Biochemist: Which surface of this Planctomycetota HPt domain-containing protein does the nanobody cover?

Target: MTPLASGHPSEELRMNWSPETLAKPDTSTLEEIFDLKDEGDKEVLRELYQQLLEDGPLHVGELVHAMQKGELDEVDRISHRLKSSFGNLGFVAASALCNEIMRSARAGELDEAEEFVQHLEEAGEALVRGIATFLTTL

Starting nanobody: EVQLVESGGGLVQAGESLRLSCAASGSNLDIFLMGWYRQPPGKQREGVAAINDDGLTFYAESVKGRFAISKANAKNTVYLQMNSLRPEDTAVYYCKVLHDGKSYWGQGTQVTVSS

Predicted structure:
Amino acid sequence: MTPLASGHPSEELRMNWSPETLAKPDTSTLEEIFDLKDEGDKEVLRELYQQLLEDGPLHVGELVHAMQKGELDEVDRISHRLKSSFGNLGFVAASALCNEIMRSARAGELDEAEEFVQHLEEAGEALVRGIATFLTTL
Amino acid sequence: EVQLVESGGGLVQAGESLRLSCAASGSNLDIFLMGWYRQPPGKQREGVAAINDDGLTFYAESVKGRFAISKANAKNTVYLQMNSLRPEDTAVYYCKVLHDGKSYWGQGTQVTVSS
Repeated sequence: MTPLASGHPSEELRMNWSPETLAKPDTSTLEEIFDLKDEGDKEVLRELYQQLLEDGPLHVGELVHAMQKGELDEVDRISHRLKSSFGNLGFVAASALCNEIMRSARAGELDEAEEFVQHLEEAGEALVRGIATFLTTL
Repeated sequence: EVQLVESGGGLVQAGESLRLSCAASGSNLDIFLMGWYRQPPGKQREGVAAINDDGLTFYAESVKGRFAISKANAKNTVYLQMNSLRPEDTAVYYCKVLHDGKSYWGQGTQVTVSS
């Protein structure tokens, strides 16, 4: 028996691609990366979040266009960039979704990749709000 | 797995300069941020300077105008040029690298600035 069934009733959280889940920062992961009591780290984090707010929607738009054209090398490249940005800034679920886009694009699974990209696109406004909201607490 | 090698520390007089370097090595490096932190004697570790994968730089107020961070992407190496050093810059300086959602720390290099 795999560990899925018996010991971990909530292990399906990372497979929940709802906008609400994707837009929620994981503060415990973020605190392992940044010292939120250090003003220097807080300033760096503010600037990185602001950069994500400005560039993120553009990169998602490029990803959607690449997916629509079936340009899988482009899908792979853009999703890799988004995975890194989300993961390093504490958006663990959004990063995991980008990883699934990468995996499916590399495997040539066009229908699967398109479905994952649609989930990310649908979460775009929630992600902007989640990033902006967290930024105000820094 | 990421390994960090720091170098360039030492003993200098106030007003002099030092250049620290930190080389990251490992397989499939995808470094998001590289930076320098310092721990003054008897105090908490604090951030000094950082540079992200797009070349955007960040500095603590206490070092702006005196310190400059830069990187050599081909070698996954970050540098800290420290000019106009003051006794209060005395600390163990640590390199920090963010890779794949995790932070990695160097072992530290001592910088001592005598008046």

Structural biologist: A mostly helical face, where the target's I33, F34, V44, L48 and L89 offer hydrophobic surface among charged residues such as D41, E47 and R81. All structures and binding changes here are computed, with no measurement to confirm them. Numbering runs sequentially along each chain.

Biochemist: What does the binder substitution S103A do in CDR3?

Structural biologist: Predicted affinity is essentially unchanged. Serine's hydrogen bond to the target's E32 backbone gives way to alanine resting against target I33, perhaps an even trade. The starting design remains the incumbent, the best so far.

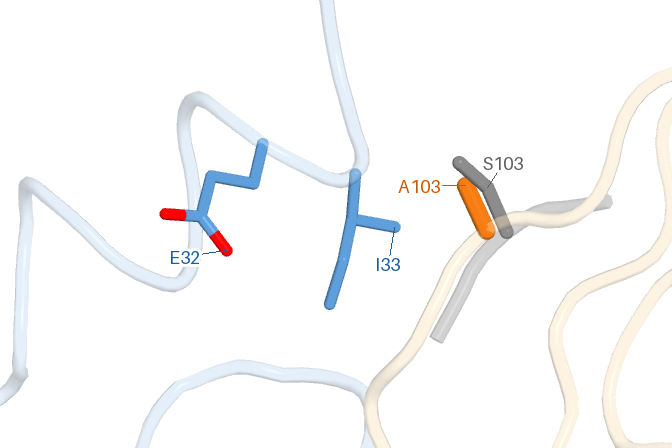
S103A beside target E32 and I33, with the old side chain gray, the new orange and target residues blue. The close-ups each come from a single predicted structure, whose polar contacts are dashed; the description keeps to bonds found in a majority of the models.

Biochemist: And F32W+L33Q+L98F+H99R, across CDR1 and CDR3?

Structural biologist: Predicted affinity falls sharply, and the mutant cannot be placed reliably. In the incumbent, F32 lies against target L48, N88 and L89, L33 against target F34 and V44, and L98 against target I33 and F34. Added bulk or polarity could spoil that packing, but no single substitution can be blamed.

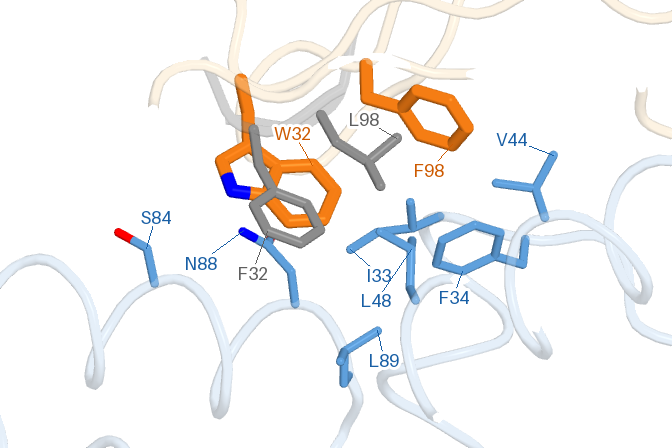
F32W and L98F near target I33, F34, L48 and L89.

Biochemist: What about D30T in CDR1?

Structural biologist: It is predicted to impair binding. Aspartate hydrogen-bonds to the target's H80, whereas threonine finds no lasting partner. The binder settles differently, pulling its F32 off target L48 and L89, so that bond may help position the loop.

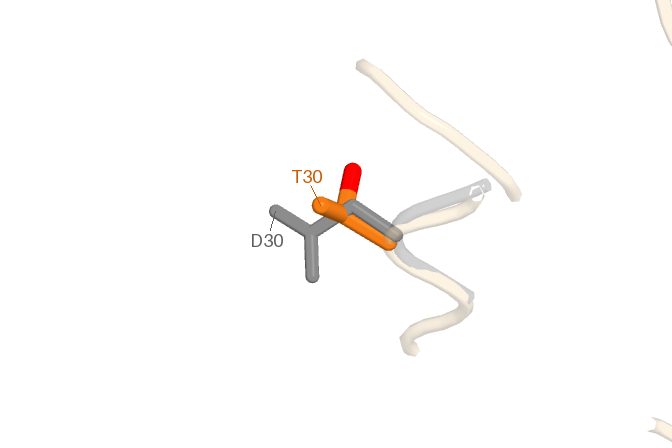
D30T, with the old binder laid onto the new pose.

Biochemist: How does D30N+L33Q+L56F+F58L fare?

Structural biologist: Predicted affinity drops steeply, with no dependable binding arrangement. This mutant alters the H80 partner, makes position 33 polar and reshapes CDR2, where F58 covers target V44, E47 and L48. Their effects cannot be separated.

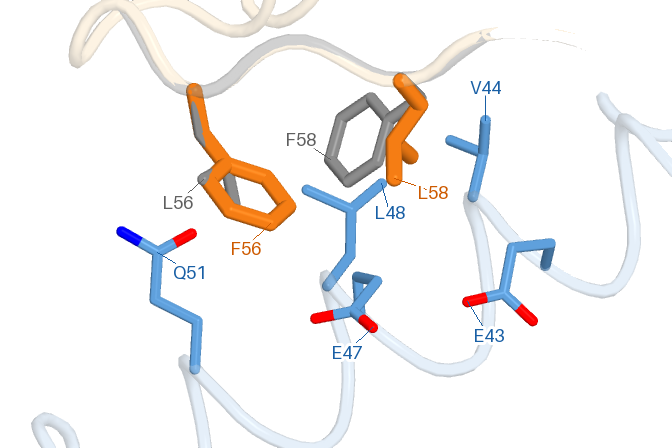
F58L and L56F laid onto the earlier pose, near target V44, E47, L48 and Q51.

Biochemist: And N28G+G55D+T57L+S103A?

Structural biologist: Predicted affinity rises, making this the incumbent. Binder positions 28, 55 and 57 make no persistent target contact before or after, and A103 only grazes target E32 and I33. Elsewhere, binder F32 gains target S85 and binder L56 gains target E47, while binder L33 loses target F34. S103A alone was neutral, so the others may help indirectly through loop shape.

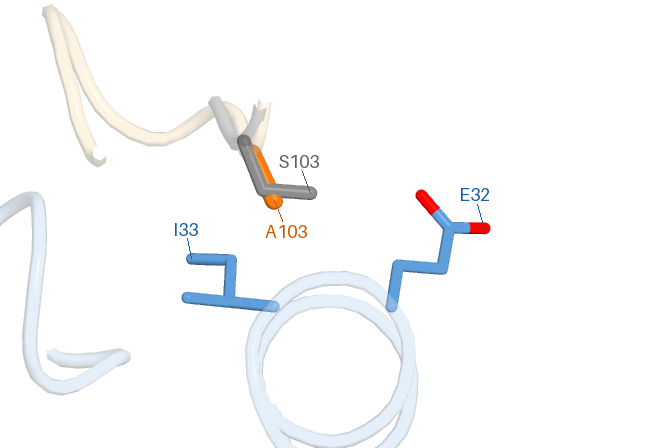
S103A beside target E32 and I33.

Biochemist: What happens with L33G in CDR1?

Structural biologist: Predicted affinity falls. Leucine sits against the target's V44, and glycine has no side chain to replace it, probably leaving hydrophobic surface uncovered.

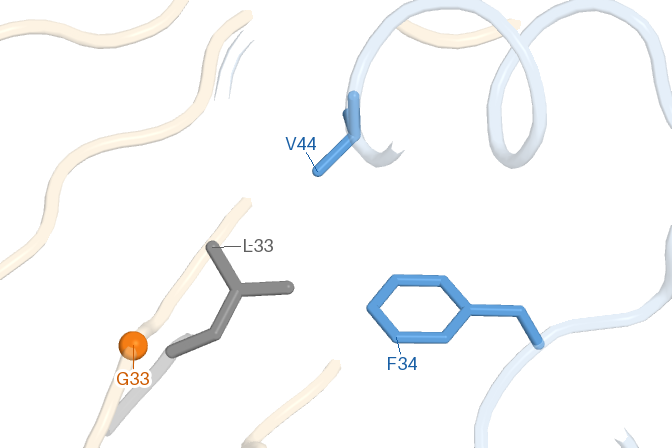
L33G near target F34 and V44.

Biochemist: And L56S in CDR2?

Structural biologist: This mutant is predicted to bind more weakly. Leucine leans on target E47 and Q51, while the small, polar serine just brushes Q51. The binder repositions, gaining a salt bridge from its R45 to target D38, but its D30 loses the H80 bond and its F32 leaves target L48 and L89. Leucine seems to brace the interface.

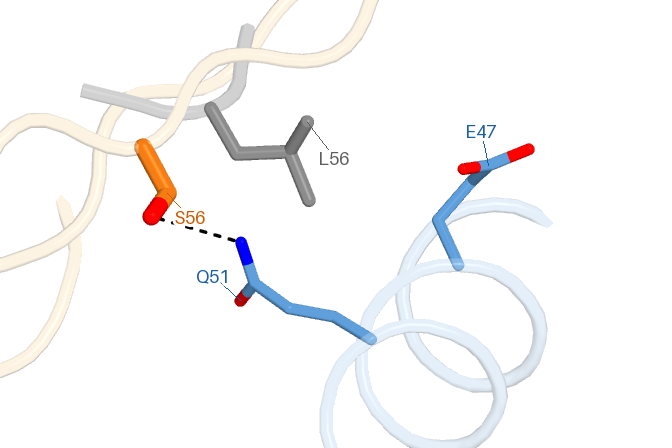
L56S near target E47 and Q51.

Biochemist: What does D30E do?

Structural biologist: Predicted affinity holds about level, so the incumbent stays. Glutamate keeps the hydrogen bond to target H80, though binder F32 loses target S85. A longer side chain appears tolerable when it retains the carboxylate.

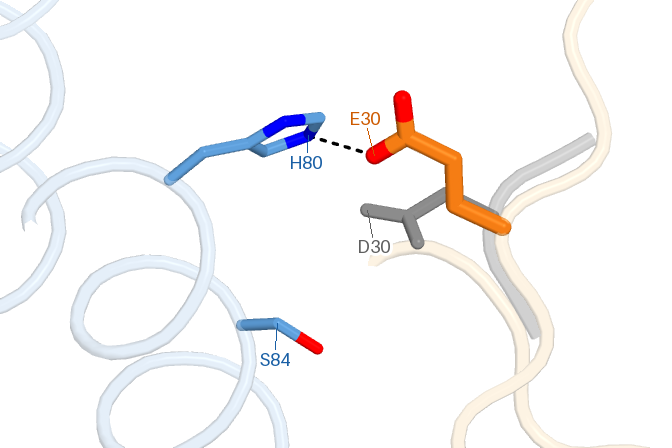
D30E near target H80 and S84.

Biochemist: How about L33F+A50V+D53V+L56S?

Structural biologist: It is predicted to impair binding severely, leaving no credible bound structure. It enlarges the residue facing target V44, changes CDR2 positions 50 and 53, which make little contact, and includes L56S. That substitution is unfavorable alone, but the others' shares are unknown.

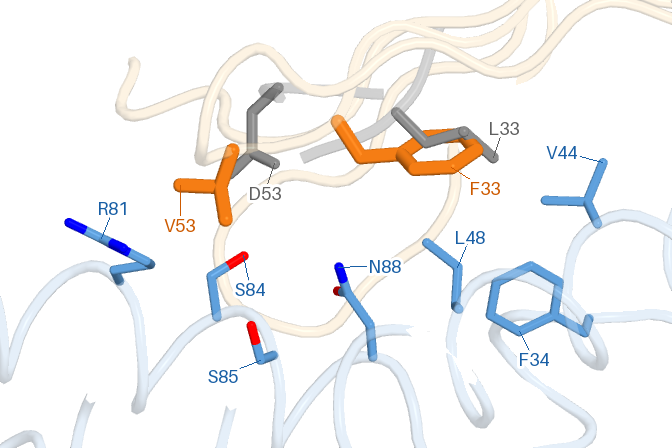
L33F and D53V near target F34, V44, R81 and S84.

Biochemist: And G101A in CDR3?

Structural biologist: It is predicted to improve binding and joins the incumbent. Both residues hydrogen-bond through their backbone to the target's N88, so contacts don't explain the gain. Alanine may stiffen the loop in a suitable shape.

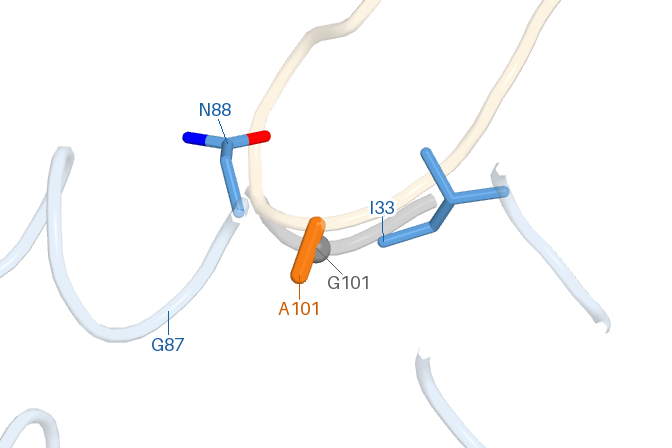
G101A near target I33, G87 and N88.

Biochemist: What comes of L33S+L98F+D100F+A103F?

Structural biologist: Predicted affinity plunges, and the mutant's placement is uncertain. Serine replaces a leucine touching target V44 and L48, while three phenylalanines enter CDR3, where the incumbent meets target I33 and F34 and skims N88. Lost packing and crowding are both plausible.

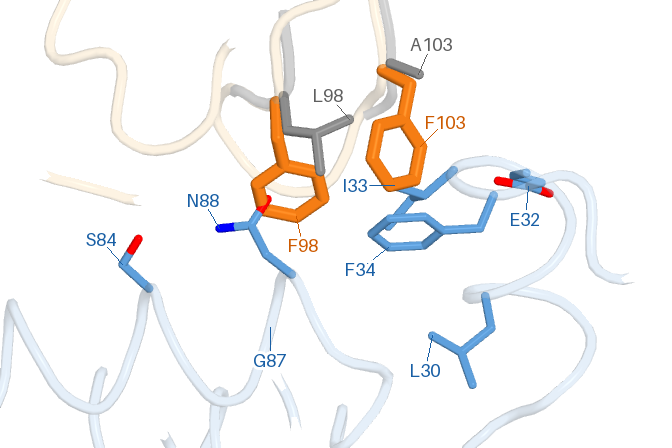
A103F and L98F laid onto the earlier pose, near target E32, I33 and F34.

Biochemist: And F58V in CDR2?

Structural biologist: Predicted affinity rises, and the incumbent takes on the valine. By this stage phenylalanine rests only on target V44, whereas valine meets E43, V44 and E47. The compact side chain may nestle better against that helix.

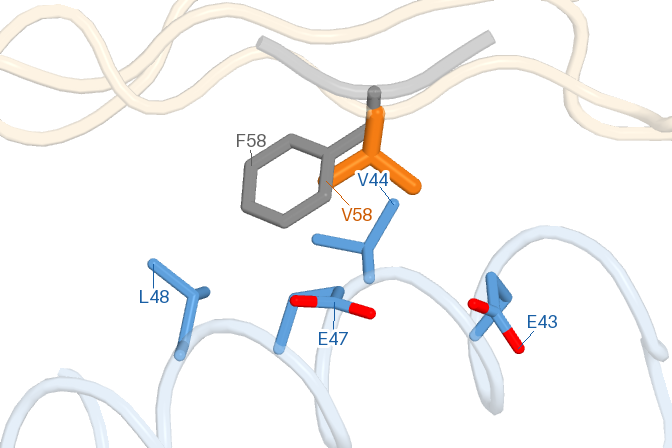
F58V near target E43, V44, E47 and L48.

Biochemist: What about F32P in CDR1?

Structural biologist: Predicted affinity collapses, and no trustworthy complex emerges. Phenylalanine nests among the target's L48, S84, S85, N88 and L89. Proline probably cannot fill that space, and may also distort the loop.

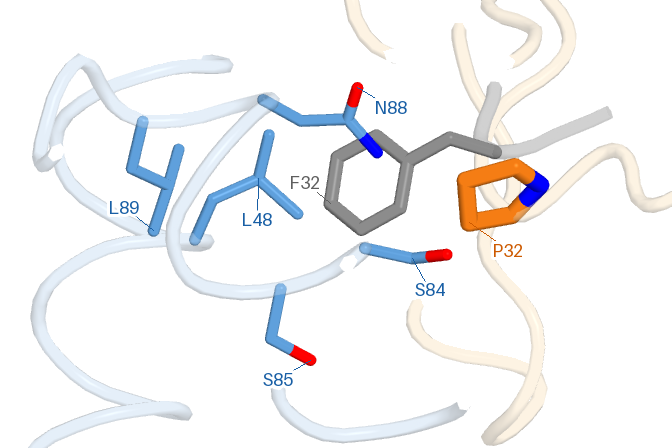
F32P near target L48, S84, S85, N88 and L89.

Biochemist: How does L56M compare?

Structural biologist: It is predicted to impair binding. Methionine touches the same target residues as leucine, E47, L48 and Q51, so the contacts offer no explanation. Leucine's branched, less flexible shape may fit better.

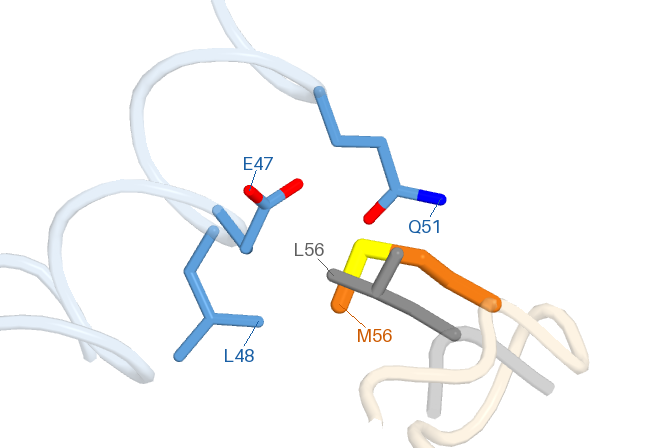
L56M near target E47, L48 and Q51.

Biochemist: And D30L?

Structural biologist: Predicted affinity falls. Leucine's side chain cannot hydrogen-bond and scarcely reaches target H80, and binder F32 loses target S85. Taken with threonine and glutamate, this suggests the bond to H80 matters.

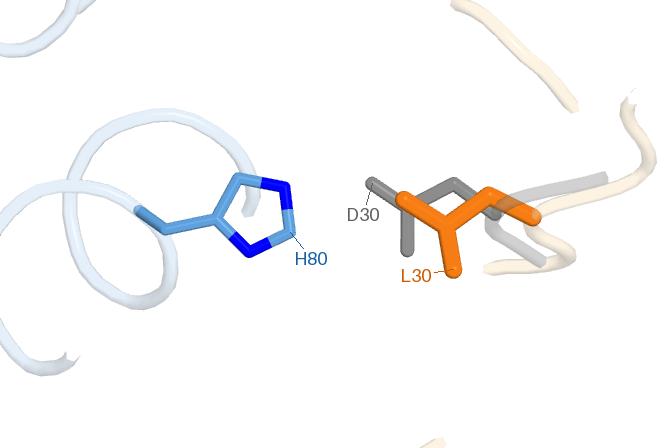
D30L near target H80.

Biochemist: Which design comes out best?

Structural biologist: The one carrying N28G+G55D+T57L+F58V+G101A+S103A. It is predicted to bind far better than the start, with a confidently modelled interface.

Final nanobody: EVQLVESGGGLVQAGESLRLSCAASGSGLDIFLMGWYRQPPGKQREGVAAINDDDLLVYAESVKGRFAISKANAKNTVYLQMNSLRPEDTAVYYCKVLHDAKAYWGQGTQVTVSS

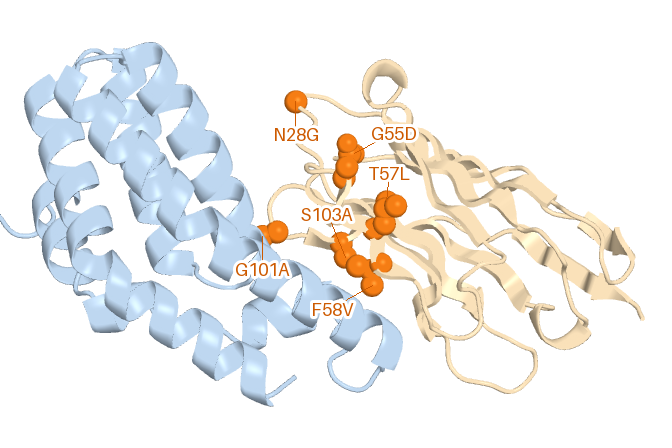
The final complex, target pale blue and binder pale orange, with side chains that differ from the start as orange spheres.

Biochemist: So what does this target want from a binder?

Structural biologist: The predictions favor a closely fitted hydrophobic center. On the binder, that means phenylalanine at 32 beside target L48 and L89, leucine at 33 and compact valine at 58 against target V44, and leucine at 56 along target E47, L48 and Q51. Around it, they favor a carboxylate at binder position 30 for target H80, and alanine over glycine at 101.

Other modelled contacts are never tested alone: binder L98 covers target I33 and F34, binder Y37 and K96 engage target D41, and binder N52 and D54 bond to target Q51, with D54 also pairing with target R81.

The predictions argue against proline at binder position 32, glycine at 33, serine or methionine at 56, threonine or leucine at 30, and changing several hydrophobic contact residues at once.